# Mutations in an antibody Fv directed at HicB

The target was the HicB protein from Cyanophyceae.

Target sequence: MQYKGYEAVIEYDENDRLFFGRVINIEDIIVFDGLSVDELEQAFKTVIEQYLTDCQTLNKNPNQPTYSLSSHER

Starting Fv, numbered sequentially along each chain: VH: QVQLVQSGAEVKKPGASVKVSCKASGYTFGYGYMNWMRQAPGQGLEWMGWISLYSGIIKYADKFQGRVTFTLDTSISTAYMELSRLRSDDTAVYYCARLEGWLGSEAYWGQGTLVTVSS VL: DVVMTQSPLSLPVTLGQPASISCRSSQSLLYSNGSNLLHWYLQKPGQSPQLLIYKASKRASGVPDRFSGSGSGTDFTLKISRVEAEDVGVYYCMQDIGASHTFGQGTKLEIK

Predicted complex (target, then binder):
């Protein structure tokens, strides 16, 4: 799942029937949830927009995703 | 600056309910999670659950399922925890906290609310 | 739930000496991106807990470099290279790899 260059991985909690998302390849901890894939996708976009807004408000440079390119370039 | 300010101490009788408030200020109350913890006198921290500030989706810790309710009033940036059918072993300090800090990887905790349950 | 086990539960230390606290989880805390979702908190006497270390090894803002975290998977360690009087309190590890979060029992650090 990707939005504005951020990538998230998803897990499903069968006991609570709940999806969790976690943004990867950044230092900051960004998580989100939804009861369906569609809700989860909307939650992802919303949390990234809020993160970027909060960074601007606090004069903080948002973490940019860092990816290993070794699998393609070595 | 981000602050979580909780309601004042309460004394309750067994069988009553208590509702603790947690007011956020300093920035956004529309994303992330409000976590609730408690700490009985001389004991360790115990996680009670969280509520999503975006979706209102809730996860309760199994121990508290059926006795605890989390709610939000987003118009005043406030989260609530209500614990029902109080017992003497519910005597504790109750904390709200933002544990997922993306802005400097900070965690923010309220000052705590002492709830005393005694006959 | 993931069970978090700390040792020791009581840690008397002489000022200026090193201290080490162990935390073990009943399940791996290593997430698919290589991060360990294990965090350390300090609760000083009469205060709310405060974050010390996040993702096993990263110091939170304002935390002195005498604090360090290490470990991966199920075994984690918090170290203080030289204990100061202000380090007195209860140290907790906490996991957030799943929807349910869990704290260790706490380690009370005291100056002897």
């Amino acid at each position: 799942m990707q939005y504005k260059g951020y990538e998230a991985v998803i897990e499903y909690d069968e006991n609570d029937r709940l999806f969790f998302g976690r943004v990867i390849n950044i230092e900051d901890i960004i998580v989100f949830d939804g009861l369906s894939v569609d809700e989860l996708e909307q939650a992802f976009k919303t949390v990234i927009e809020q993160y970027l807004t909060d960074c601007q408000t606090l004069n903080k440079n948002p973490n940019q995703p860092t990816y290993s390119l070794s699998s393609h370039e070595r | 600056q981000v602050q979580l300010v909780q309601s004042g101490a309460e004394v309750k009788k067994p069988g009553a309910s208590v509702k603790v408030s947690c007011k956020a200020s300093g920035y956004t109350f529309g994303y992330g999670y409000m976590n609730w913890m408690r700490q009985a006198p001389g004991q360790g921290l115990e996680w009670m659950g969280w509520i999503s500030l975006y979706s209102g989706i809730i996860k309760y810790a199994d121990k508290f399922q059926g006795r605890v309710t989390f709610t939000l009033d987003t118009s005043i940036s406030t989260a609530y925890m209500e614990l029902s059918r109080l017992r003497s072993d519910d005597t504790a300090v109750y904390y709200c906290a933002r544990l997922e800090g993306w802005l400097g990887s900070e965690a923010y905790w309220g000052q705590g609310t002492l709830v005393t349950v005694s006959s | 739930d993931v069970v978090m086990t700390q040792s020791p539960l009581s840690l008397p230390v002489t000022l200026g000496q090193p201290a080490s606290i162990s935390c073990r989880s009943s399940q791996s805390l290593l997430y698919s991106n290589g991060s360990n979702l294990l965090h350390w908190y300090l609760q000083k006497p009469g205060q709310s807990p405060q974050l010390l270390i996040y993702k096993a090894s990263k110091r939170a803002s304002g935390v002195p470099d005498r604090f360090s975290g290490s470990g991966s998977g199920t075994d984690f360690t918090l170290k203080i290279s030289r204990v100061e009087a202000e380090d007195v309190g209860v140290y907790y590890c906490m996991q957030d790899i799943g929807a349910s979060h869990t704290f260790g029992q706490g380690t009370k650090l005291e100056i002897k």

All structures and binding effects here were predicted rather than measured, and experiments might show otherwise.

## Round 1: heavy G101N

Introduced into the starting design, heavy G101N produced a predicted gain in binding. The glycine, in CDR-H3, had only grazed target I29. Asparagine lay against target D28 and I29, hydrogen bonding to D28 and to the backbone of I29. Placing a side chain against this target loop probably accounted for the gain, and the variant became the baseline.

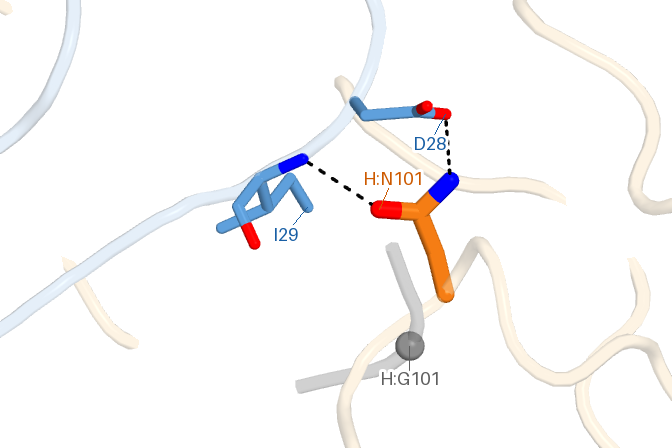
Heavy G101N beside target D28 and I29, with the old side chain in gray, the new one in orange and target residues in blue. These views use one predicted model apiece and draw its polar contacts as dashes; a bond that most other predictions lack is treated as absent in the text.

## Round 2: heavy S52H and Y54L

The predicted effect of heavy S52H with Y54L on affinity was severely detrimental. In the baseline CDR-H2, the serine had lightly touched target D33, and the tyrosine had rested on A43 and T46 of a target helix. The variant could not be placed reliably, so its contacts offered no explanation, and neither mutation could be blamed alone. Both were discarded.

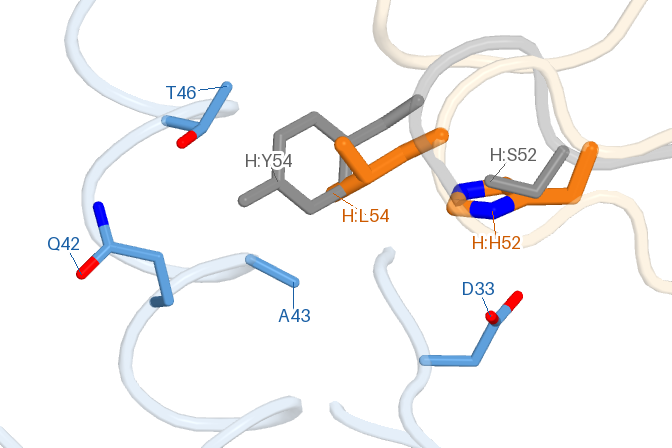
Heavy S52H and Y54L with target D33, Q42, A43 and T46.

## Round 3: light H39L

Relative to the baseline, light H39L did essentially nothing to modelled binding. The CDR-L1 histidine had just brushed target I29, and leucine made no lasting contact. Elsewhere, changes included a new salt bridge from light D96 to target R22 and the loss of contact between light Y31 and target V9. The position appeared peripheral, and histidine was retained.

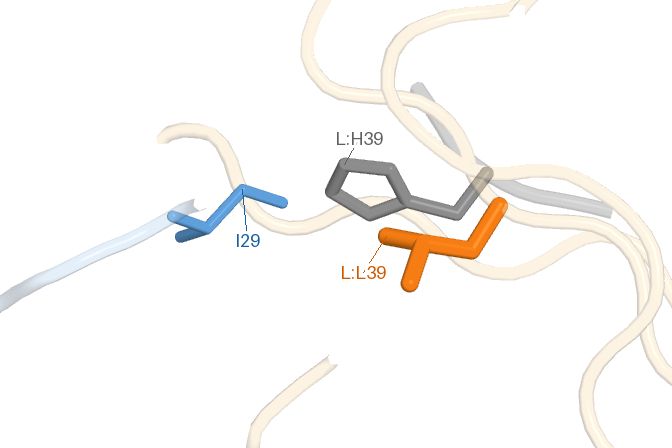
Light H39L near target I29.

## Round 4: heavy S55R and K59M

Heavy S55R with K59M seemed to diminish predicted affinity. In CDR-H2, the serine had hydrogen bonded to target D33, and the lysine had formed a salt bridge with target D16. No dependable structure of the complex emerged. Methionine cannot form a salt bridge, and arginine may have crowded the serine's site, but their contributions could not be separated. The baseline stood.

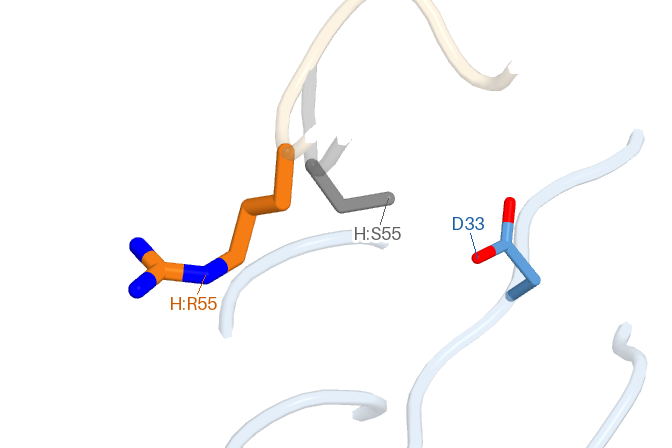
Heavy S55R near target D33, with the variant laid onto the earlier design's pose.

## Round 5: heavy N101F

With heavy N101F in the binder, affinity was expected to hold steady. Phenylalanine gave up the asparagine's hydrogen bonds to target D28 and I29 but still leaned on I29, while nearby heavy L103 gained contact with target L58. Since such different residues did about equally well where glycine had done worse, filling the space probably mattered more than polarity. Asparagine stayed.

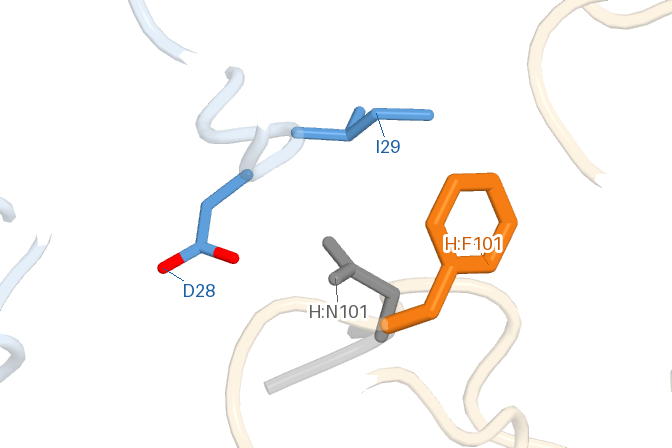
Heavy N101F with target D28 and I29.

## Round 6: light N33D

Introduced into the baseline, light N33D produced a gain in computed binding. Aspartate kept this CDR-L1 position against target I24 and added a hydrogen bond to the backbone of target N25, plausibly because a carboxylate is a good acceptor for a backbone amide. Light Y31 also reached target I24, and heavy K59 gained a salt bridge with target D13. The mutation was carried forward.

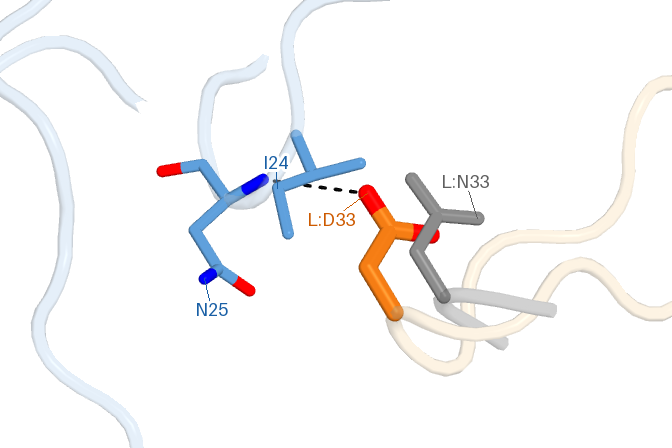
Light N33D with target I24 and N25.

## Round 7: light Y31W

The effect of light Y31W on predicted affinity was detrimental. This CDR-L1 tyrosine had hydrogen bonded to target E11 and lain across target R22 and I24. Tryptophan touched target V9 and R22 but lost E11 and I24. The larger ring apparently could not substitute for a hydroxyl facing the glutamate, and tyrosine was kept.

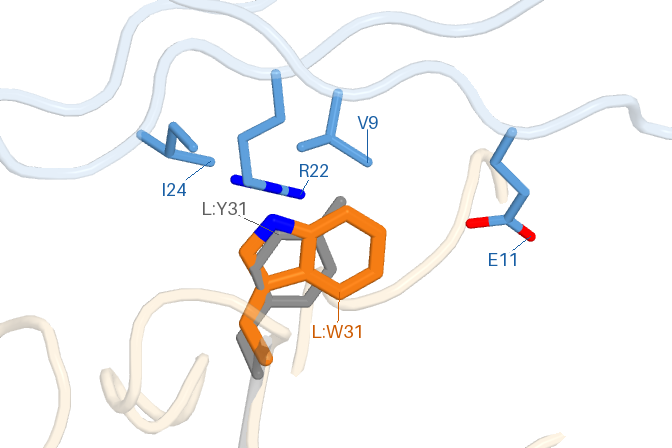
Light Y31W with target V9, E11, R22 and I24.

## Round 8: heavy S52N

Compared with the baseline, heavy S52N made essentially no difference to predicted binding. Asparagine, like serine, hydrogen bonded to target D33, suggesting that either small polar residue could serve. Among other shifts, heavy S55 lost its bond to that aspartate, while heavy W102 gained one to target D54. The mutation was not adopted.

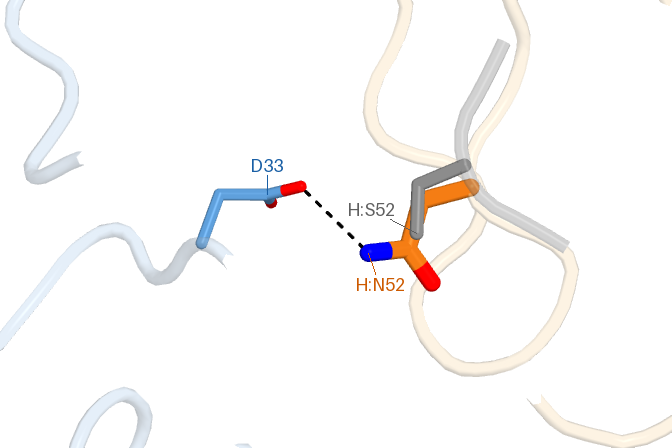
Heavy S52N beside target D33.

## Round 9: heavy K59L

Heavy K59L appeared to weaken computed affinity. Leucine still touched target D16 but could not reproduce the lysine's salt bridges with target D13 and D16. Heavy W50 also lost contact with target F20. This acidic patch probably needed a positive partner, a reading consistent with the methionine variant of round 4. Lysine remained.

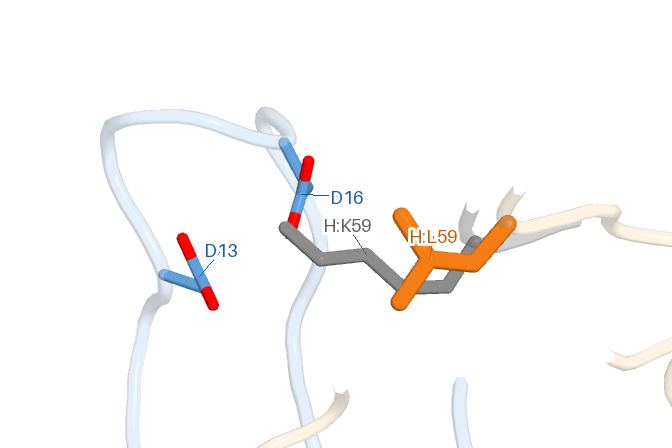
Heavy K59L with target D13 and D16.

## Round 10: heavy W102I and light I97Q

When the binder carried heavy W102I and light I97Q, its predicted affinity rose. The CDR-H3 tryptophan had contacted target D28, Y51 and D54 and bonded to the backbone of target I29, whereas the CDR-L3 isoleucine had only skimmed target R22. Neither replacement held a steady contact.

Elsewhere, heavy N101 lost its hydrogen bond to target D28 but paired backbone to backbone with target I29. Heavy Y31 met target V47, and heavy W50 met target L18. Removing the bulky ring may have let the loop settle differently, but the contacts did not clearly explain the gain, and neither mutation was tested alone. Both entered the baseline.

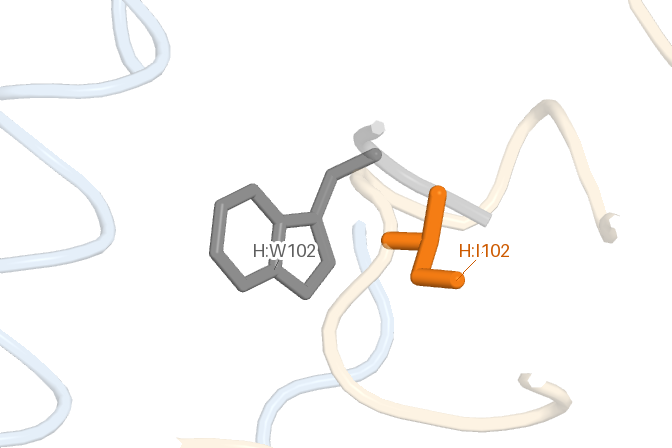
Heavy W102I, with the old binder laid onto the new pose and no target residue close enough to be drawn.

## Round 11: light K55W

Placed in the baseline, light K55W produced a loss in predicted binding. The CDR-L2 lysine had hydrogen bonded to the backbone of target I26 and E27. Tryptophan kept the E27 bond and rested against target E27 and I29, but lost I26. A flexible, positive side chain probably suited the backbone carbonyls of this acidic loop better, and lysine was retained.

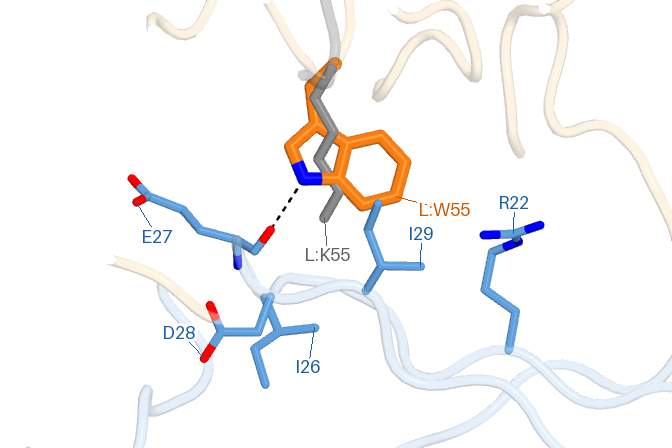
Light K55W with target R22, I26, E27, D28 and I29.

## Round 12: heavy W50R

No effect on affinity was expected from heavy W50R. The CDR-H2 tryptophan had covered target L18 and F20, whereas arginine formed a salt bridge with target D33, which lost its hydrogen bond to heavy S52. The new charge pairing seemed roughly to offset what was given up. The baseline kept tryptophan.

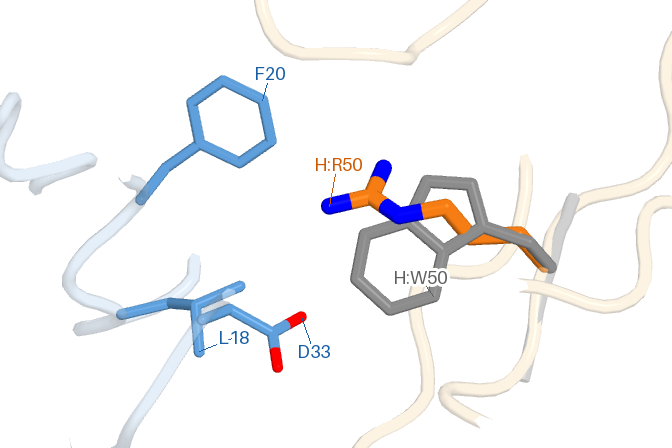
Heavy W50R with target L18, F20 and D33.

## Round 13: heavy Y33P

Relative to the baseline, heavy Y33P improved modelled binding. The CDR-H1 tyrosine had stretched along target V31, F32 and D33 and hydrogen bonded to D33, while proline touched only V31. Its neighbours rearranged: heavy Y27 reached target D54, heavy Y31 moved from target V47 and D54 to T46, and heavy W50 met target D33. Proline's own contacts did not explain the gain, although its rigid ring may have favoured a better loop shape. The variant became the baseline.

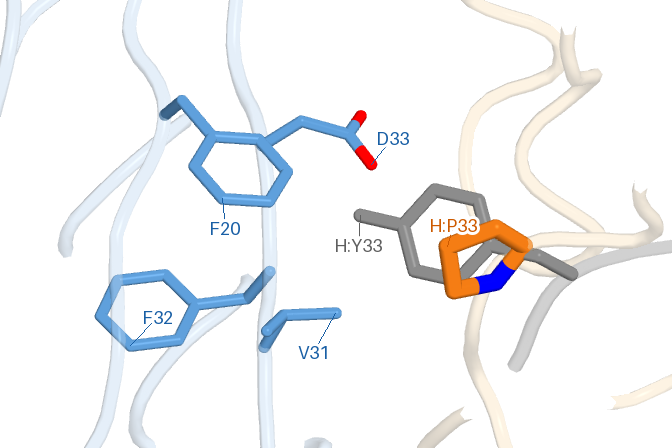
Heavy Y33P with target F20, V31, F32 and D33.

## Round 14: heavy P33Q and L103E

Heavy P33Q with L103E seemed to diminish predicted affinity sharply. Glutamine exchanged the proline's contact with target V31 for a hydrogen bond to target D33. The CDR-H3 leucine had nestled among Y51, D54, C55 and L58 on the target helix, whereas glutamate left that surface, bonding through its backbone to target D28 and also to the backbone of target N61. Lost hydrophobic packing, lost rigidity or both could have been responsible. Neither mutation was kept.

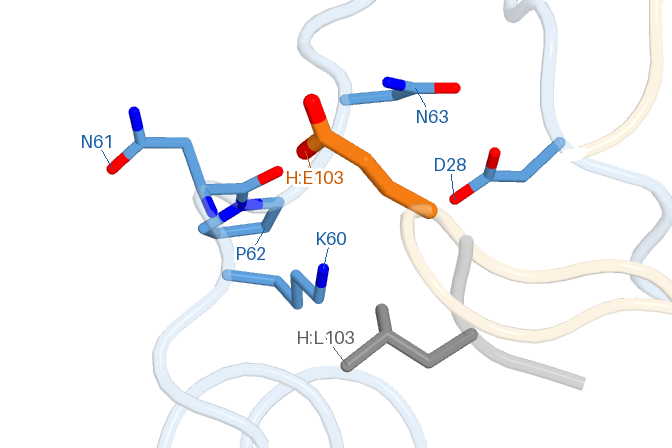
Heavy L103E with target D28, K60, N61, P62 and N63, with the old binder laid onto the new pose.

## Round 15: light K58N

With light K58N in place, computed affinity held steady. Lysine and asparagine each made only glancing contact with target E27. The salt bridge that this CDR-L2 lysine had formed in the starting design was already absent from the baseline, which may explain why its charge was dispensable. The baseline was unchanged.

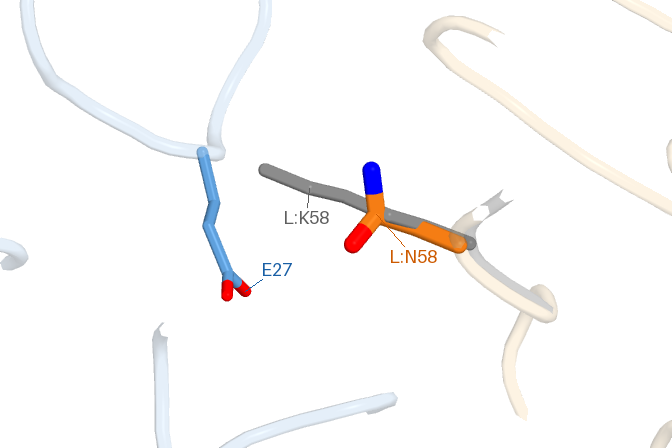
Light K58N near target E27.

## Round 16: heavy Y54M

Introduced into the baseline, heavy Y54M produced no net change in predicted binding. Methionine preserved the tyrosine's contacts with target A43 and T46 and extended to V47, while heavy Y31 lost target T46. An aromatic ring thus seemed unnecessary against this helix, although leucine's part in round 2 remained unresolved. Tyrosine was retained.

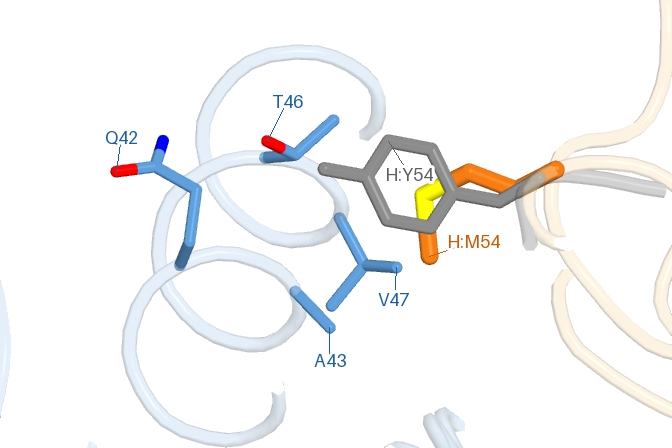
Heavy Y54M with target Q42, A43, T46 and V47.

## Heavy Y33P, G101N and W102I with light N33D and I97Q

The best design was the baseline established in round 13. It carried these five mutations, had a confidently modelled interface, and was predicted to bind far better than the starting Fv.

Final sequence: VH: QVQLVQSGAEVKKPGASVKVSCKASGYTFGYGPMNWMRQAPGQGLEWMGWISLYSGIIKYADKFQGRVTFTLDTSISTAYMELSRLRSDDTAVYYCARLENILGSEAYWGQGTLVTVSS VL: DVVMTQSPLSLPVTLGQPASISCRSSQSLLYSDGSNLLHWYLQKPGQSPQLLIYKASKRASGVPDRFSGSGSGTDFTLKISRVEAEDVGVYYCMQDQGASHTFGQGTKLEIK

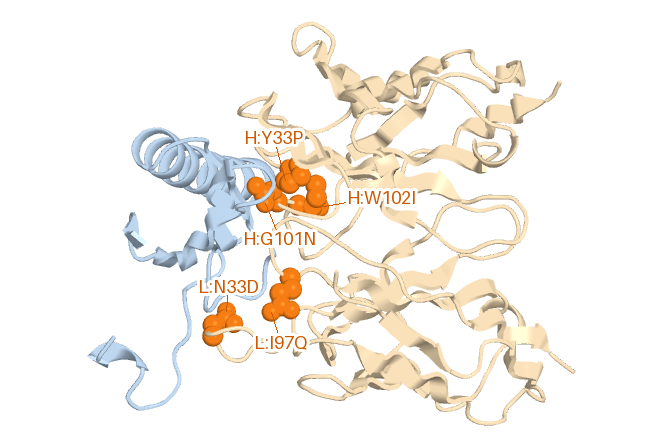
The whole final complex, with the target in pale blue, the binder in pale orange and side chains that differ from the start as orange spheres.

On the heavy chain, the predictions favoured a positive charge at position 59, facing target D13 and D16, and a side chain rather than glycine at 101, beside target I29. They also favoured proline over tyrosine at heavy 33, and heavy I102 together with light Q97. The best design presented small hydrogen bond donors at heavy 52 and 55 to target D33, and set heavy Y54 and L103 against the target helix. Methionine served equally at heavy 54, as did arginine in place of heavy W50.

On the light chain, the predictions favoured tyrosine at 31 for target E11, aspartate at 33 for the backbone of target N25, and lysine at 55 for the backbone of target I26 and E27. Light 39 and 58 appeared to matter little.

The predictions argued against tryptophan at light 31 or 55 and against removing the charge at heavy 59. They also disfavoured the heavy combinations S52H with Y54L, S55R with K59M, and P33Q with L103E, although these were judged only as pairs.